Q: The target is the BP74 N-terminal domain-containing protein from Burkholderiales: MRHTPYMHALALALAVSAIGGCGGDDSAQSDGVTFAFRMRGQDASEEFRIRTDDAVFIEKARAQLRLPQDRRFLFPAGPIAAGNGGVNLAWGWHYSDADLAEMSIELCDGRPSMVQADLVYWLGTVKRFCPWGAYVHAEVA

The starting minibinder is: QPLSSQDQTMIAIDYLREFRDRVLQGENLDEAFEEIKELLKKDLDEEFFEHFLRILEKMYNAFKQ

Here is the predicted structure of the unmutated complex.
């Protein structure tokens, strides 16, 4: 607490609230938030999911969800790993880390089904996925 | 009929892909930029054009370095 009007009582409350304000919520399966993404021009068959505890990603994704879909210009970009990661249940791949980006000059553009159709190439050679046509569809409960 | 907002976003993304591909294939960066800019301008309403022109400029600057 840096303002002065009630500093001494709140300094004591600060010490208590600093302890009580810890973000250690162990009652949830994880502190992560899951977002569903879809591909422009495609139906739910190209849906994929990202679970993350990255506050920057979460803030960006929630801001996108407040926009009309046609204004959601950010797409996920980052490294991918084998398996569904317990979140990307429709696919044999998942993001091991991701950012929401507005552009990329990397050669990792495509669709979820393209990654699935050639996992050896995508996981072994490309190693990243940056689908320019993706947009955040929903926050998954 | 005028293009929907969803159609315009898809068209813009495809032009950005074309820009990337032309540059990576060795085409002149400045010429590719101006040609893609004109395609964006022709096919997009002003709001979409302004947004995707800014993205095209960022791509141009990334390739120029």
């Amino acid at each position: 607490m840096r303002h002065t009007p009630y500093m001494h009582a709140l300094a004591l409350a600060l010490a208590v609230s600093a302890i009580g304000g810890c973000g250690g919520d162990d009652s949830a399966q994880s502190d992560g938030v899951t977002f569903a993404f879809r591909m422009r021009g495609q139906d739910a068959s190209e849906e994929f999911r990202i679970r993350t505890d990255d506050a920057v990603f979460i803030e960006k994704a929630r801001a996108q969800l407040r926009l009309p879909q046609d204004r959601r210009f950010l797409f996920p970009a980052g490294p991918i790993a084998a398996g569904n990661g317990g979140v990307n249940l429709a696919w044999g791949w998942h993001y091991s880390d991701a950012d929401l980006a507005e552009m990329s000059i990397e050669l990792c553009d495509g669709r979820p089904s393209m990654v699935q159709a050639d996992l050896v190439y995508w996981l072994g050679t490309v190693k990243r996925f940056c689908p320019w046509g993706a947009y955040v569809h929903a926050e998954v409960a | 009929q005028p293009l929907s907002s969803q159609d315009q976003t898809m068209i813009a993304i495809d032009y950005l892909r074309e820009f990337r591909d032309r540059v990576l294939q060795g085409e002149n960066l400045d010429e590719a930029f101006e040609e893609i800019k004109e395609l964006l301008k022709k096919d997009l309403d002003e709001e979409f054009f302004e947004h995707f022109l800014r993205i095209l400029e960022k791509m141009y600057n990334a390739f120029k370095q």

A: Nothing here is measured in a lab; structures and outcomes alike are computed predictions.

Q: Is changing the binder's threonine 9 to tyrosine and methionine 10 to tryptophan a predicted upgrade?

A: No, it's a large downgrade, so the starting design remains the parent, the best so far. In helix 1, Tyr9 loses threonine's hydrogen bond to the backbone of target Asp70, while Trp10 trades target Gly41 for Gly133. The rings may be too bulky here, though neither can be blamed alone.

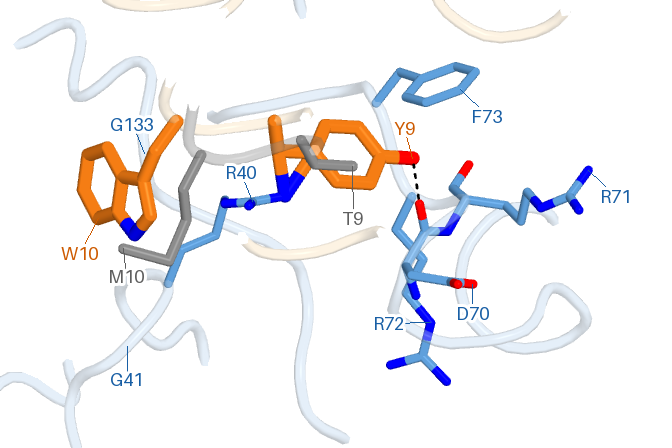
Threonine 9 to tyrosine and methionine 10 to tryptophan, with old side chains gray, new ones orange, and target residues including Arg40, Asp70 and Phe73 blue. The close-ups each come from a single predicted structure, whose polar contacts are dashed; the text follows the consensus of the predictions, so the two can differ.

Q: Would ordering isoleucine 13 to phenylalanine with leucine 24 to phenylalanine give me a better binder?

A: No, an equivalent one is predicted, and the parent stays. These helix 1 positions keep their respective target partners, Trp132 and Leu107, and add Phe73 and Ile105. Binder Arg20, however, loses its salt bridge to target Asp109, perhaps offsetting the gains.

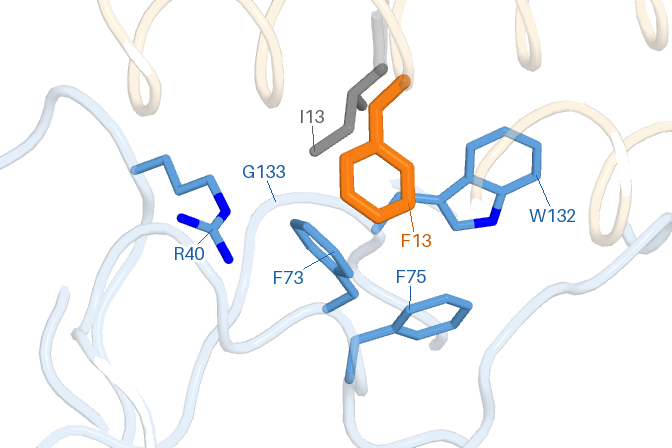
Isoleucine 13 to phenylalanine, with target Phe73 and Trp132.

Q: Real talk, is glutamine 6 to threonine plus leucine 24 to glutamine bad news?

A: Yes, predicted binding suffers, so both are dropped. Position 6 in helix 1 only grazes target Asp70 either way. Gln24 stays against target Leu107 and adds a hydrogen bond to the Ile105 backbone, which may not repay putting a polar group on a greasy patch.

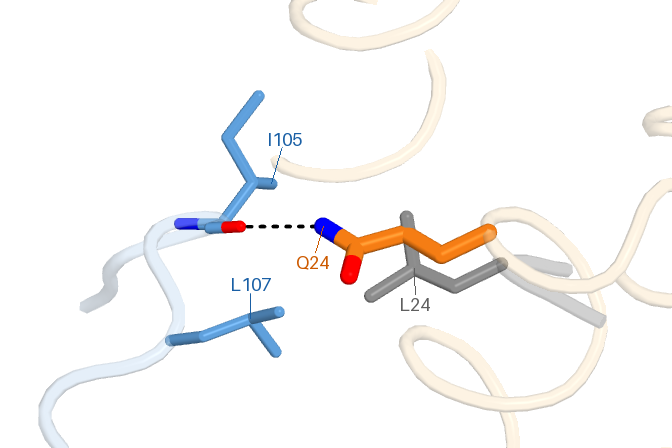
Leucine 24 to glutamine, with target Ile105 and Leu107.

Q: What's the verdict on glutamine 6 to glutamate?

A: Indifferent: no real change in predicted binding, and the parent stays. Glu6 forms a salt bridge with target Arg40, where glutamine merely brushed Asp70. Pairing charges means shedding some water, which could cancel the benefit.

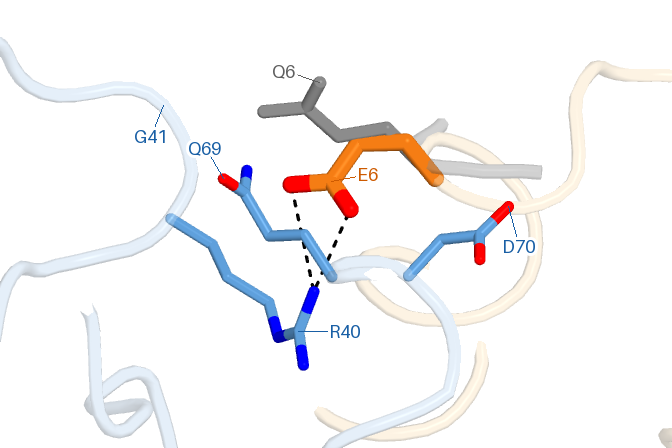
Glutamine 6 to glutamate, with target Arg40 and Asp70.

Q: Is arginine 54 to proline with phenylalanine 63 to leucine an upgrade over the parent?

A: No, it's a large predicted downgrade and is discarded. In helix 3, Leu63 still meets target Ile105, but Pro54 gives up arginine's salt bridge to target Glu102. Proline also lacks the backbone hydrogen that helical bonding needs, so it may distort the helix.

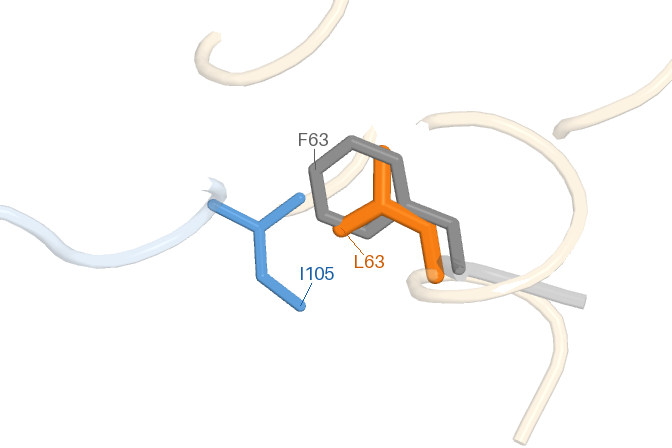
Phenylalanine 63 to leucine, with target Ile105.

Q: Would phenylalanine 48 to methionine give me a better binder?

A: No, the prediction is an equivalent binder, so Phe48 stays. From helix 3, methionine loses touch with target Arg71 but still rests against Phe73. A flexible hydrophobic chain seems able to stand in for the ring.

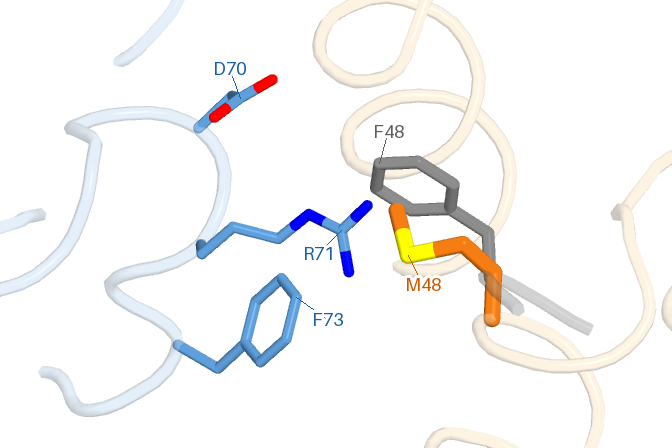
Phenylalanine 48 to methionine, with target Arg71 and Phe73.

Q: Is glutamate 47 to arginine bad news?

A: Yes, modelled binding weakens, and the parent stands. This helix 3 glutamate forms a salt bridge with target Arg71. Arginine instead brings positive charge next to positive charge, so repulsion is the likely cause.

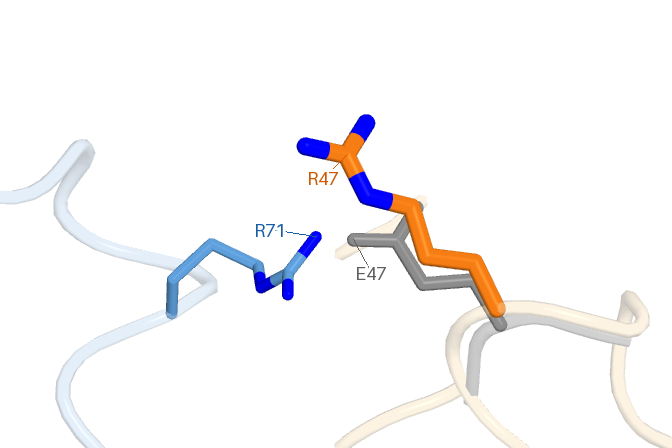
Glutamate 47 to arginine, with target Arg71.

Q: What's the verdict on isoleucine 13 to leucine with glutamate 47 to serine?

A: Indifferent: predicted binding is about the same, and neither is kept. Leu13 preserves the contact with target Trp132, and Ser47 replaces the salt bridge to target Arg71 with a hydrogen bond. A neutral polar partner may be enough there.

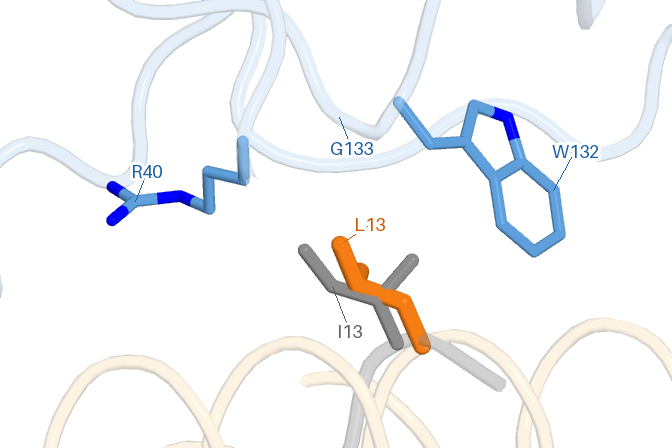
Isoleucine 13 to leucine, with target Trp132.

Q: Is threonine 9 to glutamate an upgrade?

A: No, it's a steep predicted downgrade, so Thr9 stays. Glu9 gains a salt bridge to target Arg40 but loses the hydrogen bond to the Asp70 backbone, as tyrosine did. That bond may matter, and a negative charge probably sits poorly beside the target's acidic Asp70 and nonpolar Phe73.

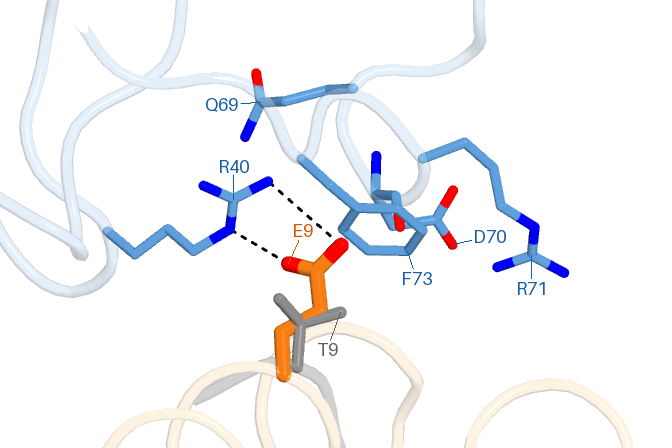
Threonine 9 to glutamate, with target Arg40, Asp70 and Phe73.

Q: Would ordering isoleucine 13 to valine with arginine 54 to leucine get me a better binder?

A: No, a far worse one is expected, and both are dropped. Val13 still reaches target Trp132, while Leu54 loses the salt bridge to target Glu102. Both rounds replacing Arg54 fare badly, which suggests it matters, but neither isolates it.

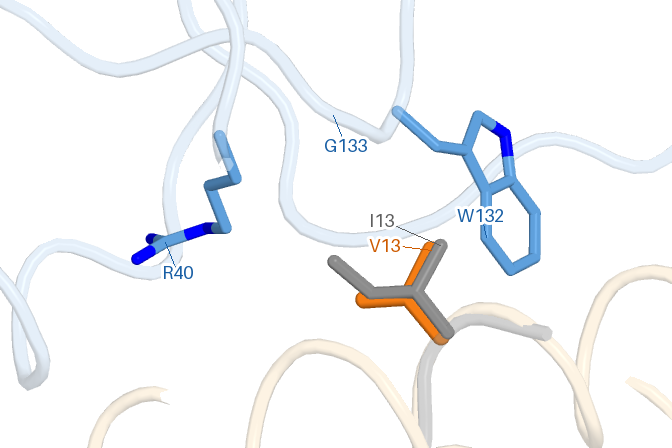
Isoleucine 13 to valine, with target Trp132.

Q: Real talk, is serine 5 to glycine plus methionine 10 to isoleucine bad news?

A: No, good news: predicted binding rises, and this becomes the parent. Early in helix 1, Gly5 gives up serine's hydrogen bond to target Asp70, while Ile10 keeps target Arg40 and loses Gly41. These contacts don't explain the gain, and neither change can take sole credit.

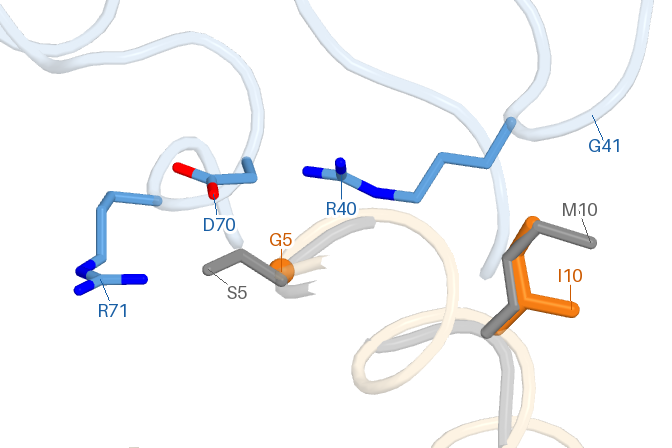
Methionine 10 to isoleucine and serine 5 to glycine, with target Arg40, Gly41 and Asp70.

Q: What's the verdict on methionine 59 to valine with phenylalanine 63 to valine?

A: Unfavorable: much weaker predicted binding, so neither is kept. In the parent's helix 3, Met59 spans target Met103, Ile105 and Trp132, and Phe63 leans on Ile105. Val59 reaches only Met103, and Val63 has no stable partner. Valine is probably too short to cover this hydrophobic patch.

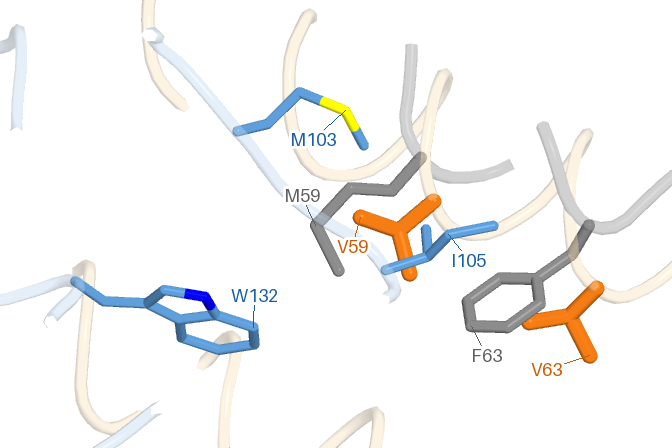
Methionine 59 to valine and phenylalanine 63 to valine, with target Met103, Ile105 and Trp132.

Q: Is isoleucine 55 to methionine with phenylalanine 63 to arginine an upgrade?

A: No, it's a predicted downgrade, and the parent holds. Met55 in helix 3 keeps target Glu102 and adds Met103, but Arg63 hardly reaches target Ile105, and binder Met59 loses it too. Uncovering that nonpolar residue plausibly outweighs the added contact.

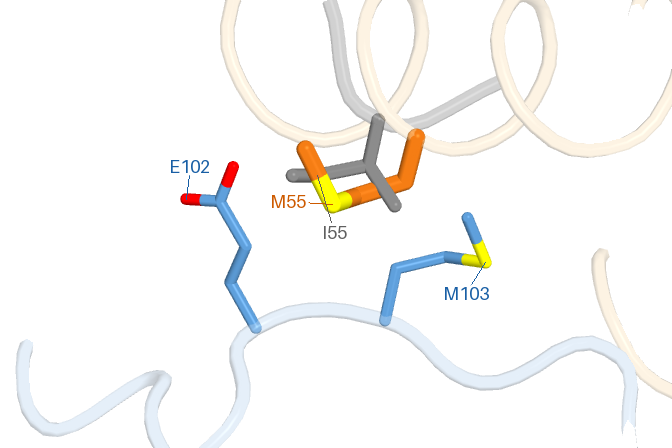
Isoleucine 55 to methionine, with target Glu102 and Met103.

Q: Would glutamine 6 to glutamate, on the current parent, give me a better binder?

A: Yes, a better binder is predicted, and it becomes the parent. Glutamine only skims the target, whereas Glu6 forms a salt bridge with target Arg40 and a hydrogen bond to Gln69. Binder Phe48 also gains target Asp70. The Gln69 bond is absent in the earlier, neutral round, so Gly5 and Ile10 may let the glutamate settle differently.

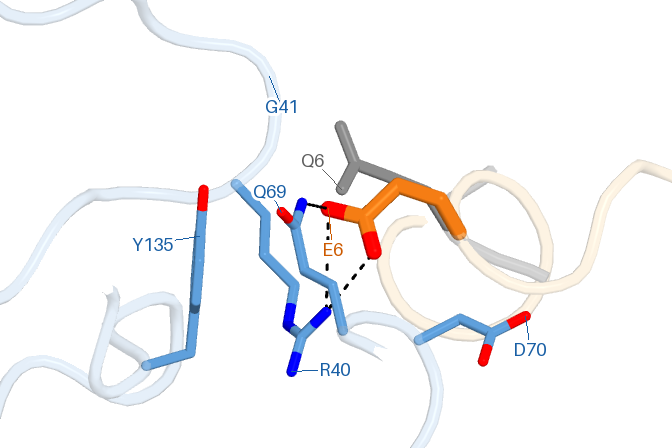
Glutamine 6 to glutamate, with target Arg40 and Gln69.

Q: Is glycine 5 to leucine plus arginine 20 to alanine bad news?

A: Yes, predicted binding suffers badly, and both are dropped. Leu5 makes fuller contact with target Asp70, but further along helix 1, Ala20 loses the salt bridge to target Asp109 and the contact with Trp132. Those also vanish in the neutral second round, so the cause may be removing the long side chain altogether, adding bulk at position 5, or both.

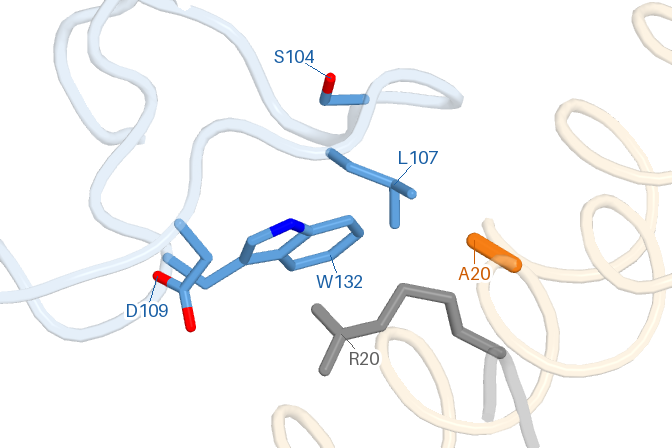
Arginine 20 to alanine, with target Ser104, Asp109 and Trp132.

Q: What's the verdict on phenylalanine 48 to glutamate with alanine 62 to leucine?

A: Unfavorable: far weaker computed binding, so the parent stays. Glu48 pairs with target Arg71, but abandons Phe73 and sits near the like charge of Asp70. Since methionine is tolerated, position 48 probably needs to be hydrophobic. Late in helix 3, Leu62 switches from target Ile105 to Met103 and may share the blame.

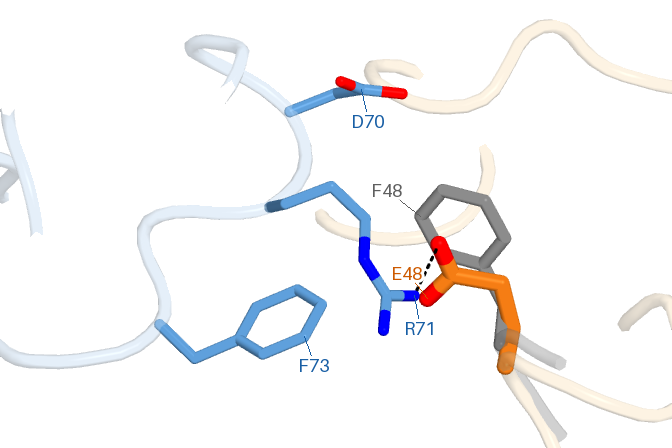
Phenylalanine 48 to glutamate, with target Asp70, Arg71 and Phe73.

Q: Is isoleucine 55 to arginine with methionine 59 to valine an upgrade?

A: No, it's a large predicted downgrade, and neither is kept. Arg55 reaches target Phe75 and hydrogen bonds to the Glu102 backbone, but leaves Met103. Val59 loses target Ile105 and only brushes Met103 and Trp132, while binder Leu24 parts from target Leu107. Lost hydrophobic packing again looks likely to be responsible.

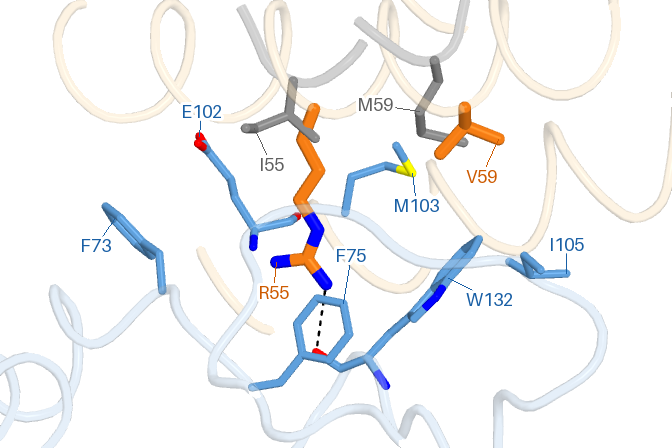
Isoleucine 55 to arginine and methionine 59 to valine, with target Phe75, Glu102, Met103 and Trp132.

Q: Which design comes out best?

A: The one carrying serine 5 to glycine, glutamine 6 to glutamate and methionine 10 to isoleucine, which is predicted to bind far better than the start: QPLSGEDQTIIAIDYLREFRDRVLQGENLDEAFEEIKELLKKDLDEEFFEHFLRILEKMYNAFKQ

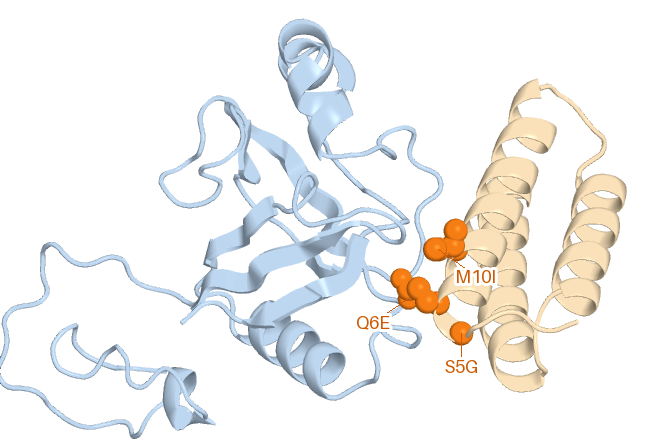
The final complex, with the target pale blue, the binder pale orange and the side chains that differ from the start as orange spheres.

Q: What does this target want from a binder?

A: The predictions favor hydrophobic cover for the target's loops from helices 1 and 3. Binder Phe48, His51 and Phe52 meet target Phe73, while binder Ile13 and Leu16 meet target Trp132. Binder Ile55, Met59, Ala62 and Phe63 cover target Met103 and Ile105, and binder Leu24 covers target Leu107. Positions 13 and 48 appear to accept some other hydrophobic side chains, while 59 and 63 seem to need long or large ones.

Around that core, they favor matched polar partners: binder Glu6 for target Arg40 and Gln69, at least alongside Gly5 and Ile10, and the small Thr9 for the target's Asp70 backbone. Glutamate or serine at 47 suits target Arg71, binder Arg17 and Arg20 pair with target Asp109, and binder Lys58 pairs with target Glu102. Binder Arg54 looks worth keeping, although its salt bridge is absent from the final model.

They disfavor positive charge at 47 and glutamate at 9. Less certainly, because these changes come paired, they also disfavor big rings at 9 and 10, proline in helix 3, and short or charged side chains facing the hydrophobic patches, even when a new salt bridge or hydrogen bond appears.